# Fitting a minibinder to a Halieaceae oxidoreductase

This site on an oxidoreductase from Halieaceae mixes aromatic rings, exposed backbone and several arginines. A binder has to cover the nonpolar surface while replacing the hydrogen bonds that polar groups give up when they leave water. The binding effects described here, like the structures, are computed and await experimental testing.

Target sequence, possibly one domain of the protein: MTTVTPASGAPVQQRLIRDGAVVADDWLPPAEQTPGEGERRILTLAQWQAAGSPAGAAVQLETDDDPAALLDALPGLALVAVHFEAFTDGRGFSLARRLREAGFTGELRARGSLLPDQAHYLRRCGFNALEFSDPDRLAQARERLAVFSTDYQGAADQPLPLFRRRA

Starting binder, 79 residues: MIFEGKDYEIDMDIEPFGDRKQVIVELYDKDGDLMLFAPIIYDDEEIPKKIKKFIEELIKKGLNEEEAIKELDNFFENL

Initially, the binder's fourth strand hydrogen-bonds to the backbone of target Thr88 and Gly90, while its second helix meets target Phe87. Every mutation is made in the binder and compared with the parent, the best design at that point.

## Trial 1

Methionine 12 to isoleucine, in the second strand, is combined with glutamate 65 to lysine, in the second helix. Neither original residue touches the target consistently.

The mutant outperforms the parent in silico, and both mutations are kept. The new residues also stay clear of the target, and binder Asp11 loses its salt bridge to target Arg164, so contacts do not explain the gain.

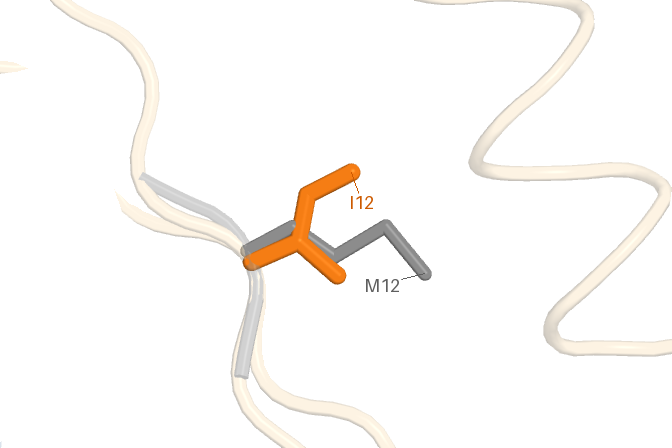
Methionine 12 to isoleucine, with no target residue near enough to draw; close-ups show old side chains in gray, new ones in orange and target residues in blue. Here and below, any dashes link polar atoms that lie close in one sampled model; the text goes by what most predictions agree on, which may be fewer bonds.

## Trial 2

The mutations are aspartate 11 to isoleucine and leucine 34 to phenylalanine. Asp11 now lacks a steady partner, while Leu34, in the loop before the fourth strand, rests against target Gly90 and Phe163.

The modelled interaction gets weaker, and the parent stays. Ile11 reaches target Arg166, and Phe34 adds target Phe93 and a backbone hydrogen bond with target Arg91. The added contacts leave the loss unexplained, though ring bulk or the removed charge could contribute.

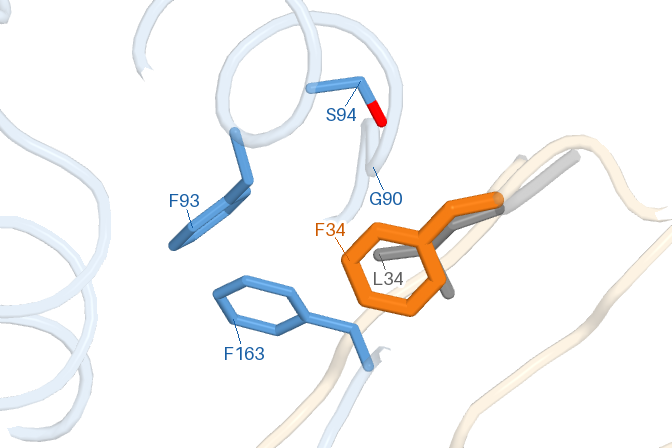
Leucine 34 to phenylalanine, beside target Gly90, Phe93, Ser94 and Phe163.

## Trial 3

Alanine 38 to methionine changes a fourth-strand residue that only grazes target Thr88.

This design is superior by the score and becomes the parent. Met38 lies against both Phe87 and Thr88 of the target. Its long, flexible, nonpolar side chain probably fills space that a methyl group leaves open.

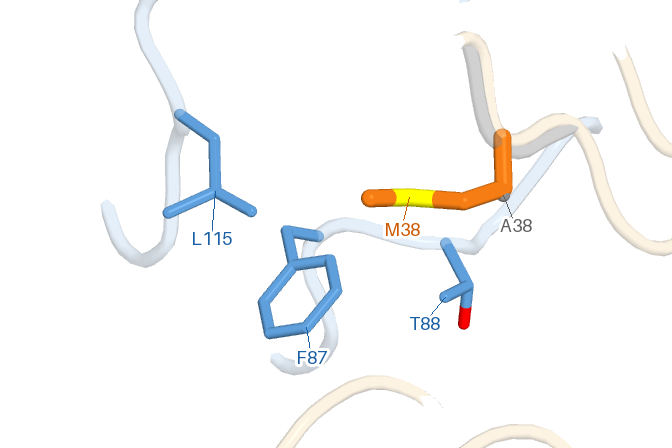
Alanine 38 to methionine, with target Phe87, Thr88 and Leu115.

## Trial 4

Tyrosine 28 to tryptophan accompanies glutamate 77 to tyrosine. Tyr28, in the third strand, hydrogen-bonds to the backbone of target Arg164; Glu77, in the second helix, leans on target Phe87.

The score is essentially unchanged, so neither is kept. Trp28 trades the hydrogen bond for contact with target Phe163 and Arg165, and Tyr77 still meets Phe87. Gains and losses may simply cancel.

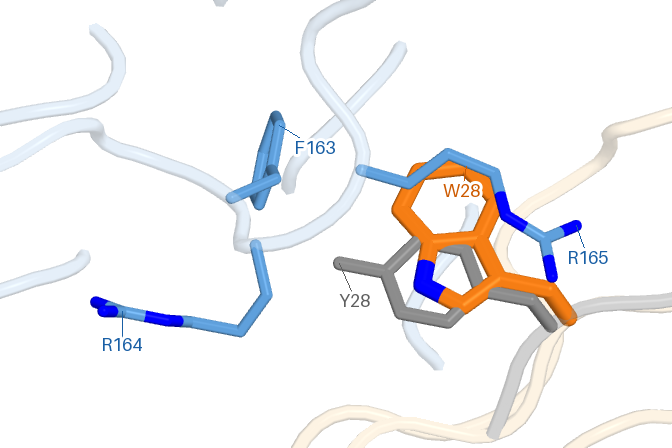
Tyrosine 28 to tryptophan, near target Phe163, Arg164 and Arg165.

## Trial 5

This trial pairs aspartate 13 to tyrosine with leucine 34 to threonine. Asp13, in the second strand, brushes target Arg166. In the current parent, Leu34 covers target Gly90 and Phe163 and forms a backbone hydrogen bond with target Arg91.

The mutant underperforms badly in silico and is dropped. Tyr13 finds no steady partner, and Thr34 loses both Phe163 and the hydrogen bond. Short, polar threonine may cover this patch poorly, although the tyrosine could share responsibility.

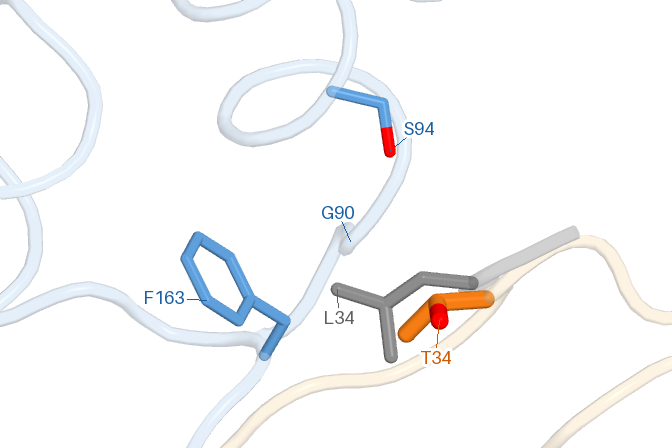
Leucine 34 to threonine, with target Gly90, Ser94 and Phe163.

## Trial 6

Glutamate 77 to lysine reverses the charge of a helix residue touching target Phe87.

The modelled interaction holds steady, and the parent is retained. Lys77 touches the same ring, suggesting that the sign of the charge matters little here.

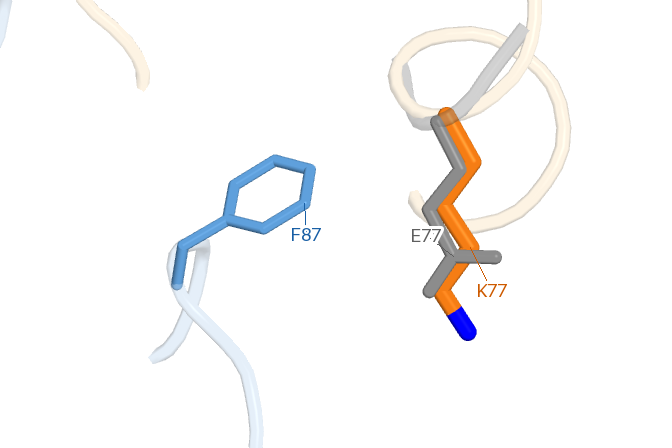
Glutamate 77 to lysine, next to target Phe87.

## Trial 7

Leucine 34 to isoleucine comes with phenylalanine 37 to tyrosine. Leu34 has its loop contacts with target Gly90, Arg91 and Phe163. Phe37, in the fourth strand, pairs with the backbone of target Thr88 and sits among target Phe93, Tyr121 and Phe163.

By the score the result is far inferior, and it is discarded. Tyr37 keeps those partners, but Ile34 loses the Arg91 hydrogen bond, and binder Ile41 loses its backbone hydrogen bond to target Asp117 and its contact with target Arg144. A hydroxyl in a nonpolar pocket, or branching close to the loop backbone, could displace the strand.

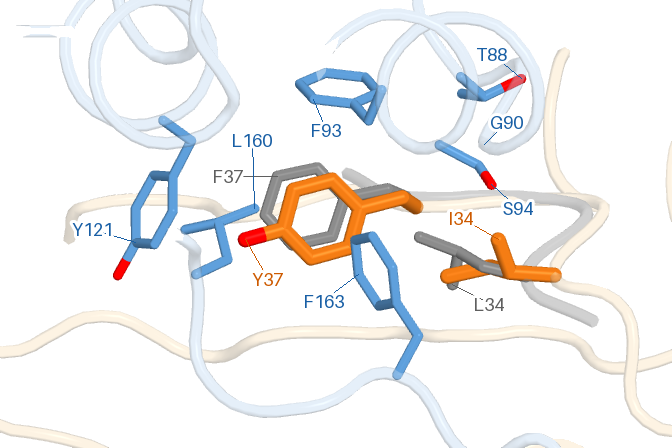
Phenylalanine 37 to tyrosine and leucine 34 to isoleucine, among target Thr88, Gly90, Phe93, Tyr121 and Phe163.

## Trial 8

Aspartate 73 to serine alters a second-helix residue that hydrogen-bonds to target Thr88.

Mutant and parent perform alike in silico, so the aspartate stays. Ser73 preserves the bond and nestles against Thr88, which suggests that a neutral polar group can do this job.

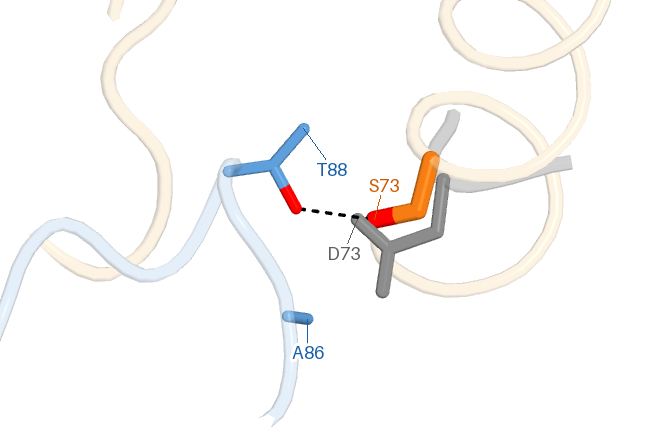
Aspartate 73 to serine, with target Ala86 and Thr88.

## Trial 9

Glycine 18 to serine adds a side chain in the loop after the second strand, where the binder skims target Val147 and Phe148.

The modelled interaction gets much weaker, and glycine is retained. Ser18 makes only glancing contact with target Val147 and Asp151, while binder Ile41 loses target Arg144. Glycine may permit a backbone turn or close approach that serine cannot.

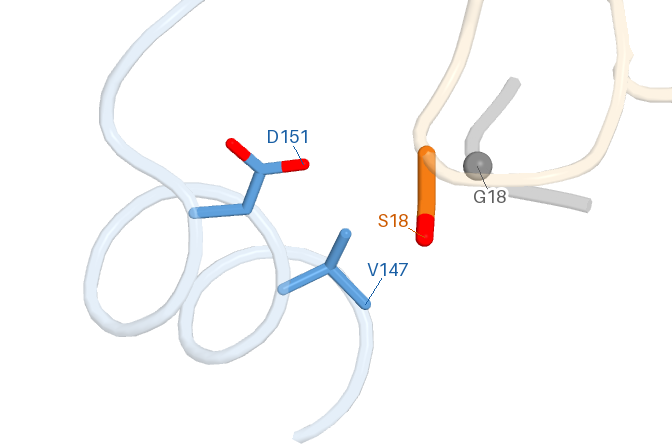
Glycine 18 to serine, near target Val147 and Asp151.

## Trial 10

Leucine 34 to proline is tested with leucine 36 to isoleucine. Leu34 contacts target Gly90, Arg91 and Phe163, and Leu36, in the fourth strand, rests on target Thr88.

The score hardly moves, and the parent stands. Ile36 keeps Thr88. Pro34, which has no backbone NH, loses the Arg91 hydrogen bond and retains only Phe163. Binder Asp33 may compensate by hydrogen-bonding to target Ser94 and touching Phe163. Losing the Arg91 bond is therefore not always costly.

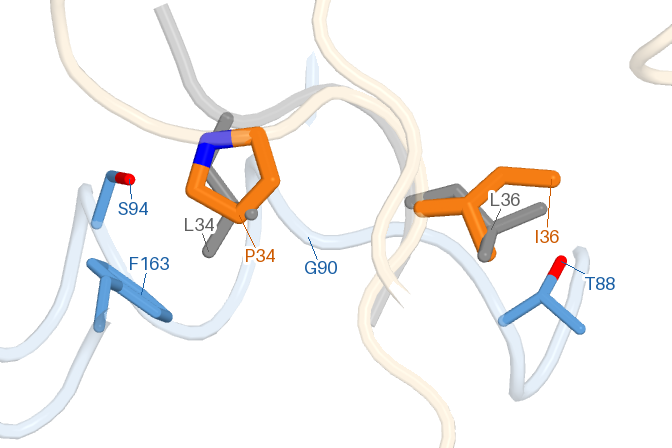
Leucine 34 to proline and leucine 36 to isoleucine, with target Thr88, Gly90, Ser94 and Phe163.

## Trial 11

Aspartate 13 to asparagine removes a charge that lightly contacts target Arg166.

No real difference emerges in silico, and the mutation is set aside. Asn13 has no steady partner, so the aspartate's charge probably contributes little.

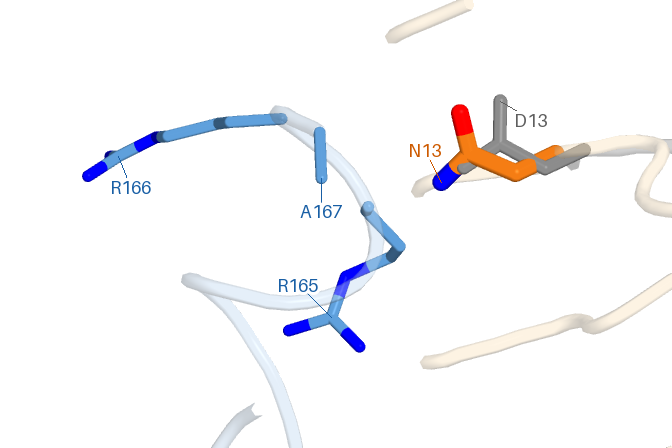
Asparagine replacing aspartate 13, near target Arg165, Arg166 and Ala167.

## Trial 12

Tyrosine 28 to glutamate joins leucine 34 to glutamate. Tyr28 hydrogen-bonds to the backbone of target Arg164, and Leu34 engages target Gly90, Arg91 and Phe163.

The design is inferior by the score and is not kept. Glu28 loses touch with the target, whereas Glu34 retains leucine's partners. Binder Asp13 gains a salt bridge to target Arg165, but this may not offset the lost tyrosine and a carboxylate held against nonpolar surface.

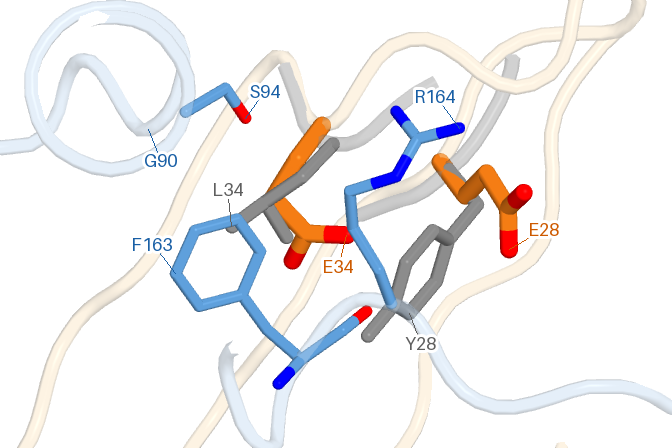
Leucine 34 and tyrosine 28 each changed to glutamate, with target Gly90, Ser94, Phe163 and Arg164.

## Trial 13

Glutamine 22 to alanine is paired with aspartate 73 to asparagine. Gln22, in the third strand, lies against target Tyr121 and hydrogen-bonds to it; Asp73 hydrogen-bonds to target Thr88.

The modelled interaction gets stronger, making this the new parent. Asn73 keeps its bond and fits closely against Thr88. Ala22 largely withdraws from Tyr121, which binder Phe17 now touches, while binder Glu15 hydrogen-bonds to Tyr121 and forms a salt bridge with target Arg124.

Trimming residue 22 may make room for these neighbours, though neither mutation is tested alone. The Glu15 hydrogen bond also appears in unimproved designs, so it is unlikely to be the whole explanation.

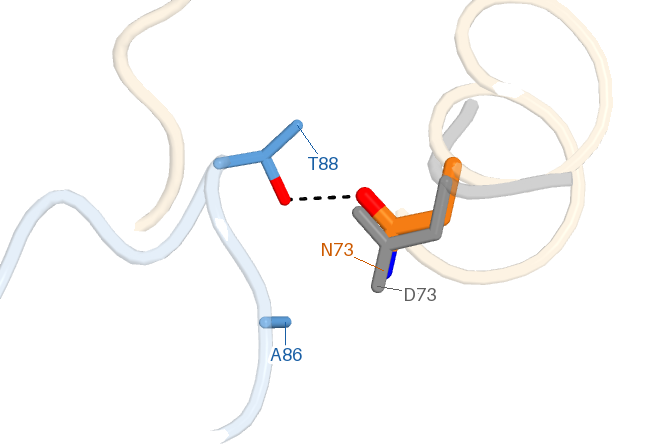
Aspartate 73 to asparagine, beside target Ala86 and Thr88.

## Trial 14

Leucine 36 to lysine and phenylalanine 37 to leucine change adjacent strand residues. Leu36 touches target Thr88, and Phe37 pairs with its backbone while contacting target Phe93, Tyr121 and Leu162.

The mutant underperforms by a wide margin in silico, leaving the parent in place. Lys36 adds a hydrogen bond to Thr88, but Leu37 no longer reaches Tyr121. Binder Asn73 and Glu77 also loosen their contact with target Thr88 and Phe87, respectively. An underfilled pocket or a lysine disturbing the helix could be responsible.

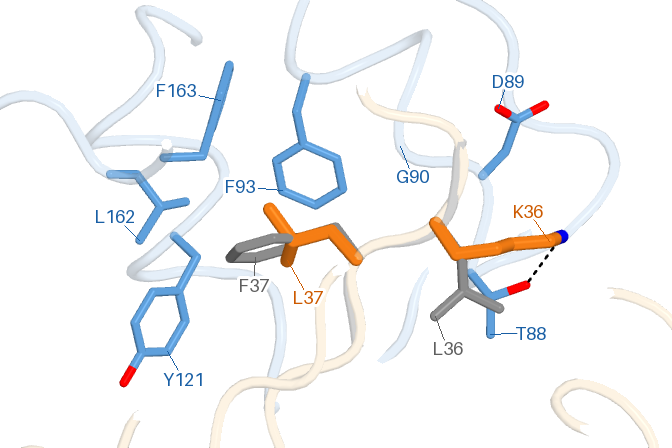
Phenylalanine 37 to leucine and leucine 36 to lysine, among target Thr88, Phe93, Tyr121, Leu162 and Phe163.

## Trial 15

Glutamate 77 to serine shortens a side chain resting against target Phe87.

The score stays level, and glutamate remains. Ser77 scarcely reaches the ring. Together with the tyrosine and lysine results, this suggests that the contact is dispensable.

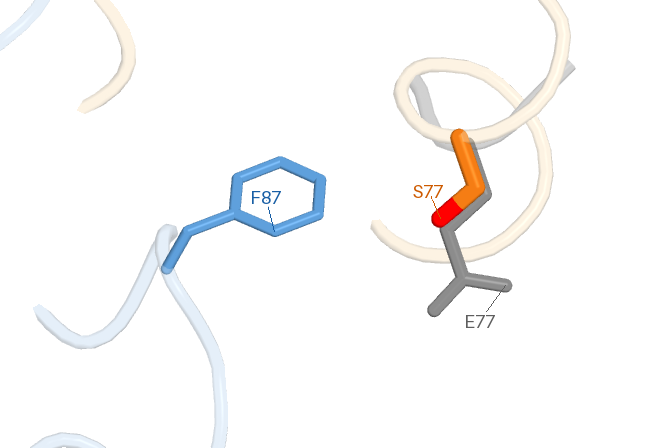
Glutamate 77 to serine, with target Phe87.

## The resulting design

The best design comes from trial 13 and carries Ile12, Ala22, Met38, Lys65 and Asn73. It is far superior to the start by the score, and its interface is predicted with confidence.

Final binder: MIFEGKDYEIDIDIEPFGDRKAVIVELYDKDGDLMLFMPIIYDDEEIPKKIKKFIEELIKKGLNKEEAIKELNNFFENL

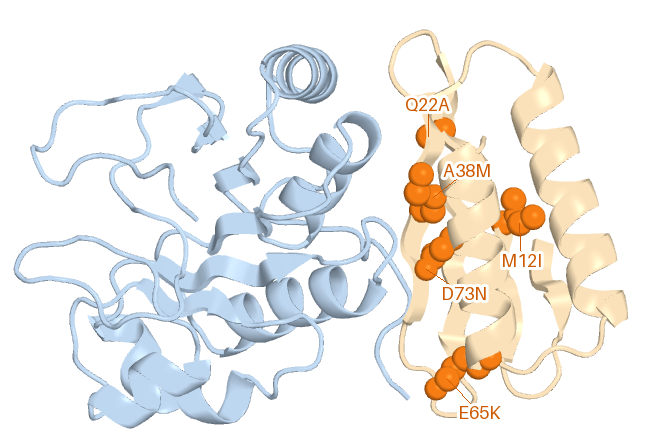
The final complex, with the target in pale blue, the binder in pale orange and side chains that differ from the start as orange spheres.

## What this target wants

The predictions favor a binder strand anchored by backbone hydrogen bonds from Met35, Phe37 and Ile41 to target Gly90, Thr88 and Asp117, respectively. Along it, they favor phenylalanine at 37 against target Phe93 and Tyr121, an aliphatic residue at 36, and a long nonpolar side chain at 38 over target Phe87 and Thr88.

Around target Tyr121, the favored arrangement has a small binder residue at 22, Phe17 extending toward target Phe148, and Glu15 reaching target Arg124. Binder position 73 suits a hydrogen-bonding partner for target Thr88, while 77 tolerates varied chemistry.

The predictions argue for keeping binder Gly18 and for leucine, or possibly proline, at 34. Evidence from paired mutations also cautions against β-branched, aromatic or acidic residues at 34, and against adding a hydroxyl to the ring at 37 or removing that ring.